# Substitutions in a minibinder against a Desulfurella oxidoreductase domain

The surface this binder covers is an exposed β-strand with neighboring loops and a helical patch. It belongs to a pyruvate/ketoisovalerate oxidoreductase catalytic domain-containing protein from Desulfurella. All structures and binding effects described here come from computation, and none is a laboratory measurement.

Target sequence: MKIVLLGRGGEGVLYLSRLIIKLFGDQNILSSEIHGMAKKGGLVEVHLKIGNYKSPVIGYKKADLVVLLNNFFEKLGFAYSQNVIYLSNDELDYITKANPKMLNIYMFGKLAKKLNVNYKKALSLIDQKNYEFFNKGYNNDIQ

Starting binder, 76 residues: DRLALLRDDDGQWHVVDLETMQAHPINIDADQEDAIVEVRLVSKRQLAPGESEIKLDIKFNGKEQTIIIREKRIDN

Predicted structure:
């Protein structure tokens, strides 16, 4: 399974990648983190290959799934795959007003639902204080 | 340096290590009018067993962009 995560520095891209790695911790994983340092808050890409892969990097059109933590990178996301998970304006408005630091946890909930992973296993990887945001993403409560 | 920049048929840039012929796709923050793209290896180091880091400087149209690539292998 080949996943690309896209966001800016400070948006929790790496934290989300670590949650995914732990979620699939019974499998072989190759990861590549690509940081663009040209400007503050530059592009961060994480490429995850879950399974028996030899190379950690995912080429264009080769991802099974793209996760956008920032919709500014939508065009790049669609270069990797037609299967793109992103946040609607309503979801972004909710998260920004409620707790902008929970963007990665909300997205982890959406991703756990999309990948049909064991719900209790996914919950065990996060702090109980974050369950509300995880569940809103998992249940698609905001839309 | 033993690095080259290549653009594939899909328009994706790659950094190619000419010694190993291994390629790493990258995203360069350059538009259609940027004239010259150069790549320089700043450092290559082992962070931990199965974990490595490559730092690159990419120069285009008088600008520089630093790219950091970190790779990690987890075997189970």
């Amino acid at each position: 399974m080949k996943i690309v995560l896209l966001g800016r520095g400070g948006e929790g891209v790496l934290y989300l990648s670590r949650l995914i790695i732990k979620l699939f911790g019974d499998q072989n994983i190759l990861s590549s983190e690509i940081h663009g340092m040209a400007k503050k808050g530059g592009l961060v890409e994480v490429h995850l290959k879950i399974g028996n892969y030899k190379s950690p990097v995912i080429g264009y059109k080769k991802a099974d799934l793209v996760v956008l933590l920032n919709n500014f990178f939508e065009k790049l996301g669609f270069a990797y795959s037609q299967n793109v998970i992103y946040l609607s304006n309503d979801e972004l408005d909710y998260i920004t007003k409620a707790n902008p630091k929970m963007l990665n946890i909300y997205m982890f909930g959406k991703l756990a639902k999309k990948l049909n992973v064991n719900y209790k296993k996914a919950l065990s990887l996060i702090d109980q204080k974050n369950y509300e945001f995880f569940n809103k993403g998992y249940n698609n409560d905001i839309q | 340096d033993r690095l080259a920049l290549l653009r594939d048929d899909d328009g994706q840039w790659h950094v190619v290590d000419l010694e190993t012929m291994q390629a790493h796709p990258i995203n360069i923050d350059a538009d259609q009018e940027d004239a010259i793209v150069e790549v320089r290896l700043v450092s290559k180091r082992q962070l931990a067993p199965g974990e490595s880091e490559i730092k690159l400087d990419i120069k285009f149209n008088g600008k520089e962009q630093t790219i950091i690539i970190r790779e990690k292998r987890i075997d189970n």

At the start, binder Thr66, Ile68, Arg70, Lys72 and Ile74 form backbone hydrogen bonds along the target from Met37 back to Ile29, an antiparallel pairing. Elsewhere, binder Asp10, Gln12 and Asn27 meet target Lys61, Tyr60 and Glu45. Each candidate is made from, and compared with, the best design so far, called the working design.

## D10S

With D10S, predicted binding is essentially unchanged. Binder Asp10 sits in a loop and forms a salt bridge with target Lys61, whereas the shorter, neutral serine only grazes target Tyr60. The charge pair seems to contribute little, as is common when water competes for both partners. The working design keeps Asp10.

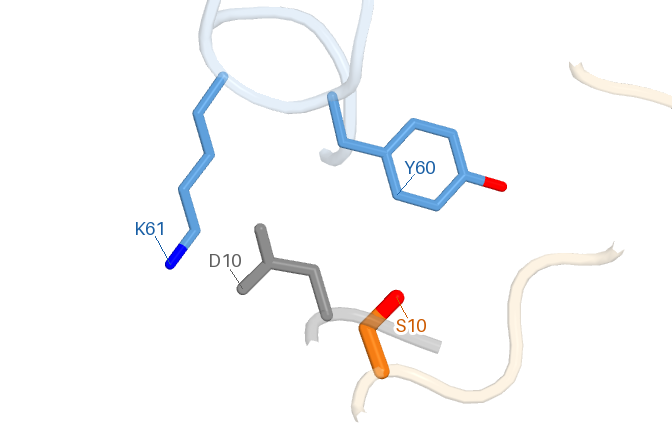
D10S beside target Tyr60 and Lys61, with the old side chain in gray, the new one in orange and target residues in blue. Throughout, dashed lines are the polar contacts of just the one model drawn; some don't hold up in repeat predictions, and the text doesn't count them.

## R7M

The R7M candidate is predicted to bind much more tightly. Arg7, in the binder's first strand, has no stable target contact. Methionine rests against target Val57 and makes a backbone hydrogen bond with target Tyr60, and its flexible, nonpolar side chain plausibly suits the valine better than a charged one does.

The pose also shifts. Binder Ala4 and Leu6 reach target Leu76 and binder Asp1 pairs with target Arg8, while the Asp10 salt bridge and Gln12's contacts with target Tyr60 disappear. R7M enters the working design.

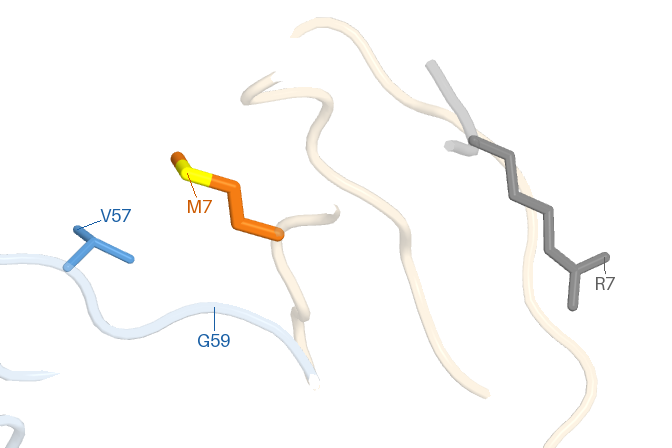
R7M near target Val57 and Gly59, with the old binder laid onto the new pose.

## E71D

E71D is predicted to diminish binding sharply. In the binder's pairing strand, Glu71 lies against target Pro56. Aspartate, one methylene shorter, hydrogen-bonds to target Ser32 instead. The pose moves, restoring the binder's Asp10 salt bridge but losing its contacts with target Leu76 and Arg8. Glutamate's reach to the proline may help seat the binder, so Glu71 stays.

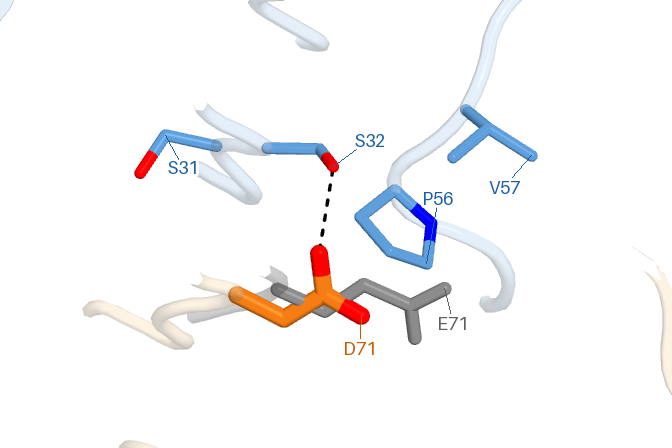
E71D among target Ser31, Ser32, Pro56 and Val57.

## D9E

D9E is expected to give a far weaker binder. Binder loop residue Asp9 forms a salt bridge with target Lys62, but glutamate finds no lasting partner despite its identical charge. The pose again shifts away from target Leu76 and Arg8. That rearrangement may matter more than the lost bridge, though the contacts do not show why it happens. Asp9 is retained.

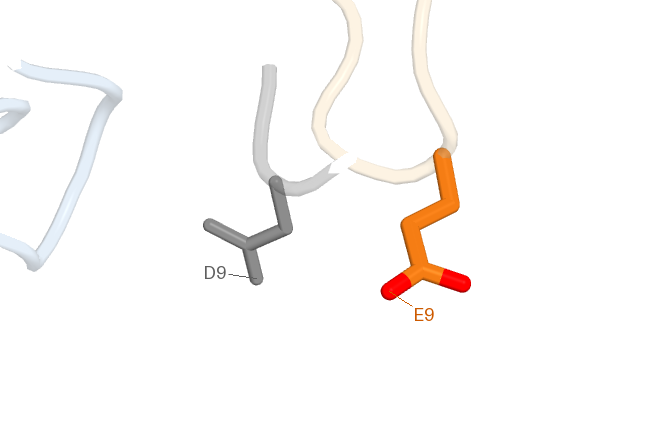
D9E with the old binder laid onto the new pose and no target residue close enough to draw.

## I69V

Predicted binding is about the same after I69V. Both side chains sit in the binder's pairing strand and touch target Ile34. Valine remains nonpolar and β-branched, so isoleucine's extra carbon appears dispensable. The working design keeps Ile69.

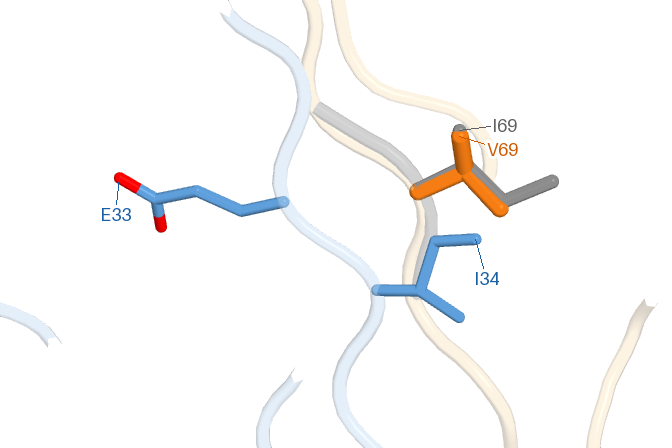
I69V next to target Glu33 and Ile34.

## R2Y/A4G/L18P

Together, R2Y/A4G/L18P are predicted to boost binding. Binder Arg2, in the N-terminal loop, has no persistent contact, while tyrosine nestles among target Arg8, Gly42, Leu43, Phe72 and Phe73. An aromatic ring is a reasonable match for this largely nonpolar site. Binder position 4 gives up its contact with target Leu76, and the glycine only brushes target Leu43 and Glu45. Binder Pro18 touches target Phe73 and Leu76, as Leu18 does.

Binder Leu5 now meets target Ile34, and its backbone hydrogen-bonds to target Glu45 and Tyr80. The binder's Asp1 and Asp9 salt bridges are lost, as is Leu6's contact with target Leu76. No substitution can take sole credit, and all three join the working design.

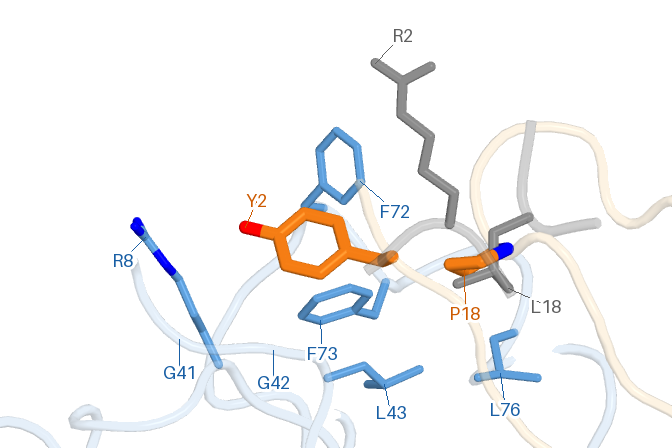
R2Y and L18P with target Arg8, Gly41, Gly42, Leu43, Phe72, Phe73 and Leu76.

## L6I

L6I leaves predicted binding effectively unchanged. Either isomer, in the binder's first strand, lies against target Tyr60 and Tyr80. These rings apparently accept both shapes of aliphatic side chain, and Leu6 stays.

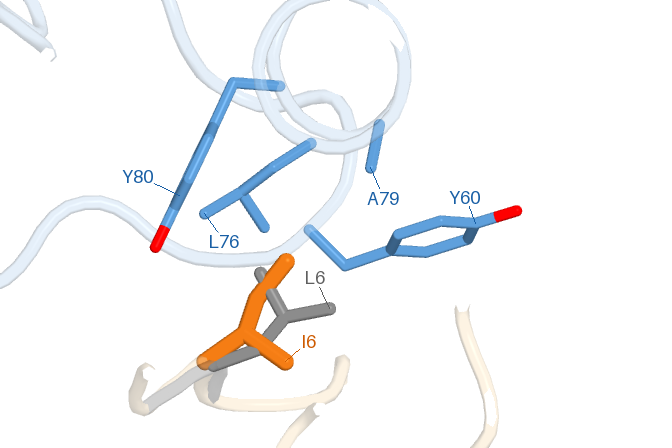
L6I beside target Tyr60, Leu76, Ala79 and Tyr80.

## R70K

The R70K candidate is predicted to bind about as tightly as the working design. Binder position 70 holds target Glu33 through a backbone hydrogen bond, which lysine preserves along with the positive charge. The substitution is not carried forward.

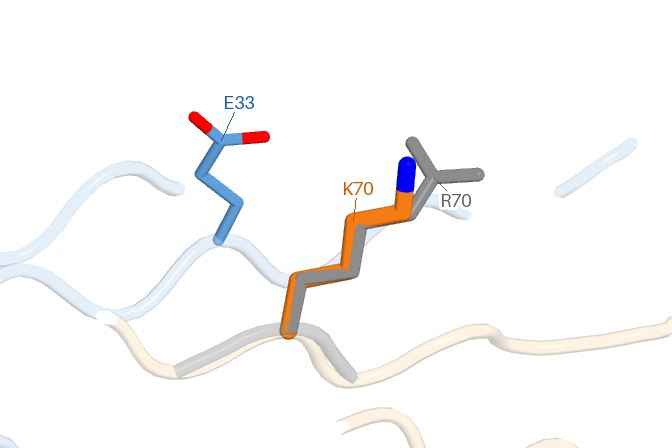
R70K opposite target Glu33.

## D8K/M21R/R70V

Predicted binding is greatly reduced by D8K/M21R/R70V. Binder Asp8 only skims target Tyr60, and lysine makes no steady contact. Binder Met21, in the third strand, lies against target Lys75 and Leu76, but arginine loses both, perhaps because its charge suits neither a lysine nor a leucine. Binder Val70 keeps the backbone bond to target Glu33 and adds side-chain contact.

The pose shifts, bringing binder Gln12 to target Tyr60 and Tyr80 and pulling binder Tyr2 off target Arg8, Gly42 and Leu43. The individual effects cannot be separated, and none of the three is kept.

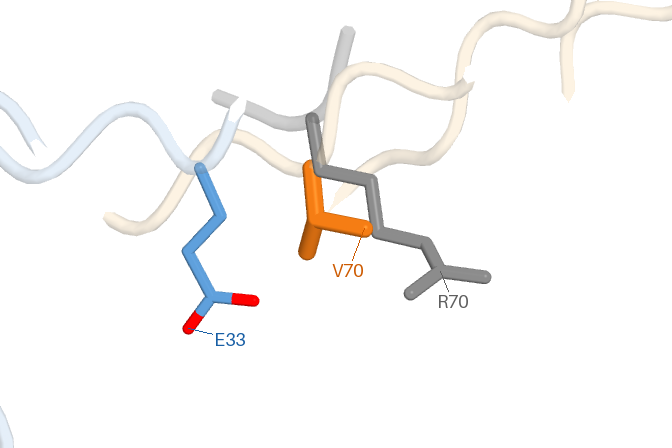
R70V opposite target Glu33.

## L5Y

With L5Y, the design is predicted to bind much more weakly. Binder Leu5 touches target Ile34 while its backbone bonds to target Glu45 and Tyr80. Tyrosine keeps none of this, and binder Tyr2 also loses target Arg8, Phe72 and Phe73. The ring is probably too bulky to let this segment settle against the target. Leu5 remains.

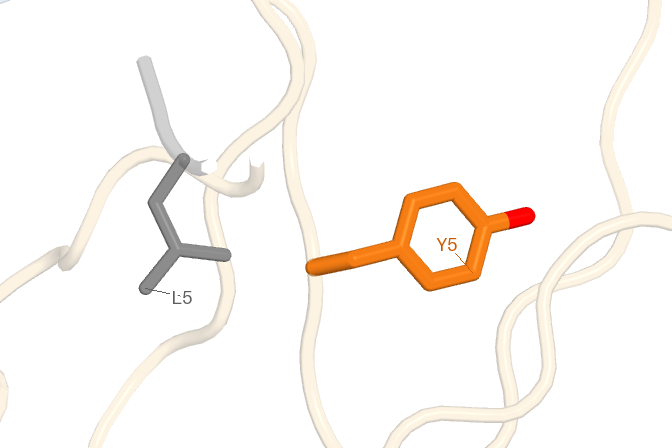
L5Y with the old binder laid onto the new pose and no target residue near enough to draw.

## G4V

G4V is expected to make a weaker binder. Binder Gly4 sits just within reach of target Leu43 and Glu45, while valine contacts target Leu76. Binder Asp9 regains its salt bridge and binder Gln65 meets target Gly36, but Tyr2 loses target Arg8 and Gly42, and Leu5 loses target Ile34. A side chain here may prop the strand away from its neighbors' sites, so Gly4 stays.

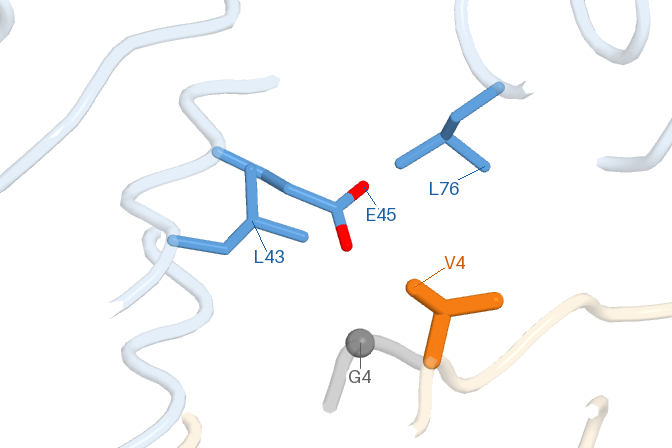
G4V near target Leu43, Glu45 and Leu76.

## L3I/L5Y/I69Q

The L3I/L5Y/I69Q combination is predicted to diminish binding severely. In the working design, binder Leu3 lightly touches target Leu43, while binder Leu5 and Ile69 both contact target Ile34. The candidate has no reliable modelled placement, so its contacts cannot be read. L5Y is already damaging alone, which leaves the effects of Ile3 and the polar Gln69 unknown. All three are dropped.

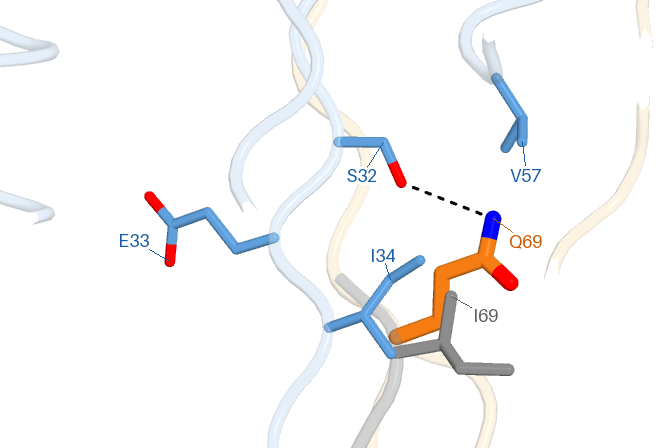
I69Q with target Ser32, Glu33, Ile34 and Val57.

## K72Y

For K72Y, predicted binding is largely unchanged. Tyrosine keeps the binder strand's backbone bond to target Ser31, leans against target Ser31 and Glu33, and hydrogen-bonds to the latter. Meanwhile, binder Ile74 loses its side-chain contact with target Ile29, which may offset the gain. Lys72 is retained.

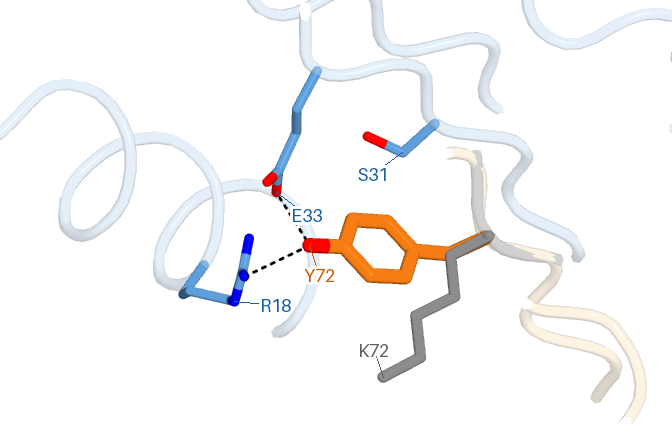
K72Y near target Arg18, Ser31 and Glu33.

## E19M

E19M is expected to give neither a stronger nor a weaker binder. In this binder loop, glutamate and methionine both touch target Phe72 and use their backbone to hydrogen-bond to target Lys75. The negative charge seems unnecessary, but removing it brings no benefit, so Glu19 stays.

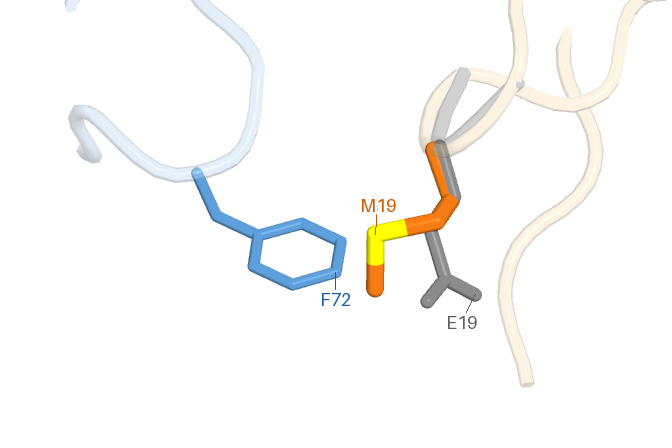
E19M beside target Phe72.

## G4Y

The G4Y candidate is predicted to bind more weakly. Like valine, tyrosine at binder position 4 reaches target Leu76, this time joined by binder Leu6, and the Asp9 salt bridge returns. Once again, binder Tyr2 loses target Arg8 and Gly42, and binder Leu5 loses target Ile34. The same losses with two very different side chains suggest that space is the constraint. The working design keeps Gly4.

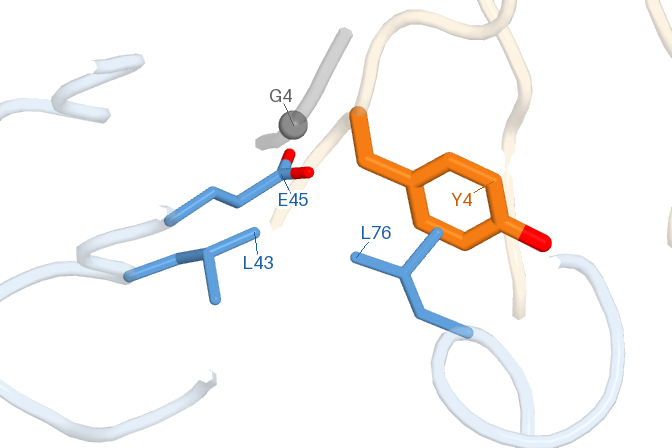
G4Y near target Leu43, Glu45 and Leu76.

## D75Y

Predicted binding stays about level with D75Y. Asp75, in the binder's C-terminal loop, hardly reaches target Asn28, and tyrosine makes fuller contact with it. Covering a polar loop residue at the interface's edge seems to be worth little, and the substitution is not adopted.

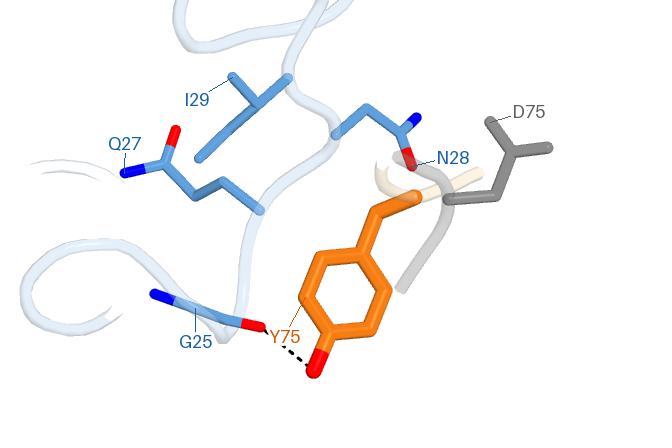
D75Y with target Gly25, Gln27, Asn28 and Ile29.

## P18M/E19K/I69Y

P18M/E19K/I69Y is expected to be a much weaker binder. Binder Met18 keeps proline's contacts with target Phe73 and Leu76 and adds target Leu43, which binder Tyr2 loses. Binder Lys19 loses target Phe72 and Lys75, possibly through repulsion between the lysines. Binder Tyr69 extends from target Ile34 to Ser32 and Val57, and binder Arg70 gains a salt bridge with target Glu33.

Disturbance around the target's phenylalanines may outweigh these additions, but no single substitution can be blamed. None is carried forward.

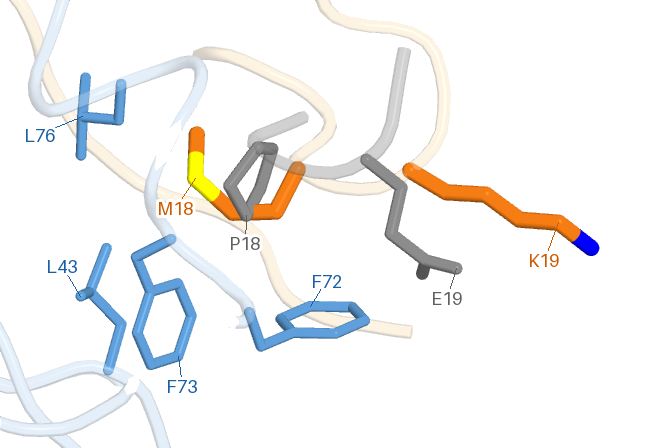
P18M and E19K with target Leu43, Phe72, Phe73 and Leu76.

## L3F/R70M/R73L

With L3F/R70M/R73L, predicted binding is drastically reduced. Before the change, binder Leu3 grazes target Leu43, binder Arg70 pairs with the backbone of target Glu33, and binder Arg73 lies against target Leu30. The candidate adds bulk beside Tyr2 and removes two charges from the pairing strand. It cannot be placed with confidence, so contacts do not explain the result, and it is set aside.

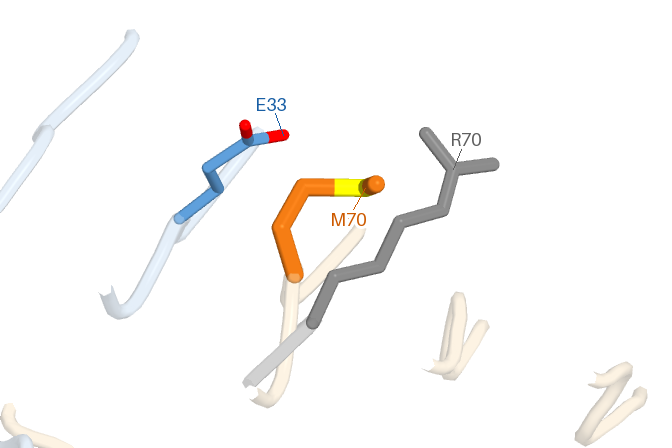
R70M near target Glu33, with the variant laid onto the earlier design's pose.

## The resulting design and what this target wants

The best design carries R2Y/A4G/R7M/L18P. It has a confidently modelled interface and is predicted to bind far more tightly than the starting binder.

Final sequence: DYLGLLMDDDGQWHVVDPETMQAHPINIDADQEDAIVEVRLVSKRQLAPGESEIKLDIKFNGKEQTIIIREKRIDN

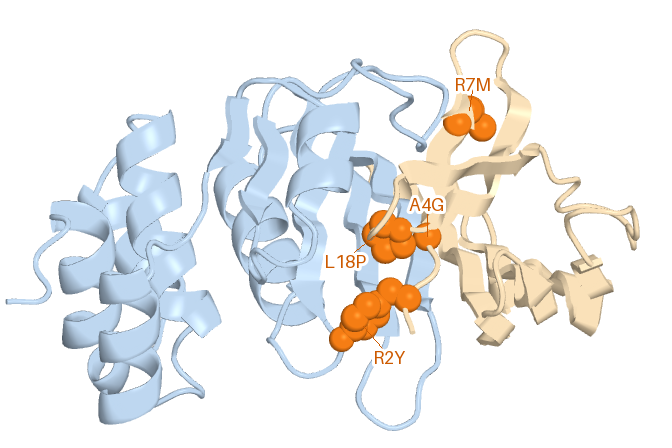
The whole final complex, with the target in pale blue, the binder in pale orange and side chains that differ from the start as orange spheres.

The predictions favor a binder that pairs its backbone with target residues 29 to 37 and covers the nonpolar surface alongside. In that strand, they favor glutamate over aspartate at binder position 71, against target Pro56. Isoleucine or valine serves at 69, arginine or lysine at 70, and lysine or tyrosine at 72.

The clearest single preference is methionine over arginine at binder position 7, against target Val57. The favored arrangement also puts an aromatic ring at 2 near target Phe72 and Phe73, glycine at 4, leucine at 5 against target Ile34, and leucine or isoleucine at 6 against target Tyr60 and Tyr80. Binder Pro18 and Met21 cover target Leu76, although Tyr2, Pro18 and Met21 are never tested by single substitutions.

The predictions argue against bulk at binder positions 4 and 5, and against assuming that an aspartate–glutamate swap at 9 or 71 is harmless. Positive charge at 19 or 21 is suspect, on evidence from combinations only. Extra peripheral contacts and salt bridges offer little predicted benefit, especially when they come at the cost of seating the binder's N-terminal segment.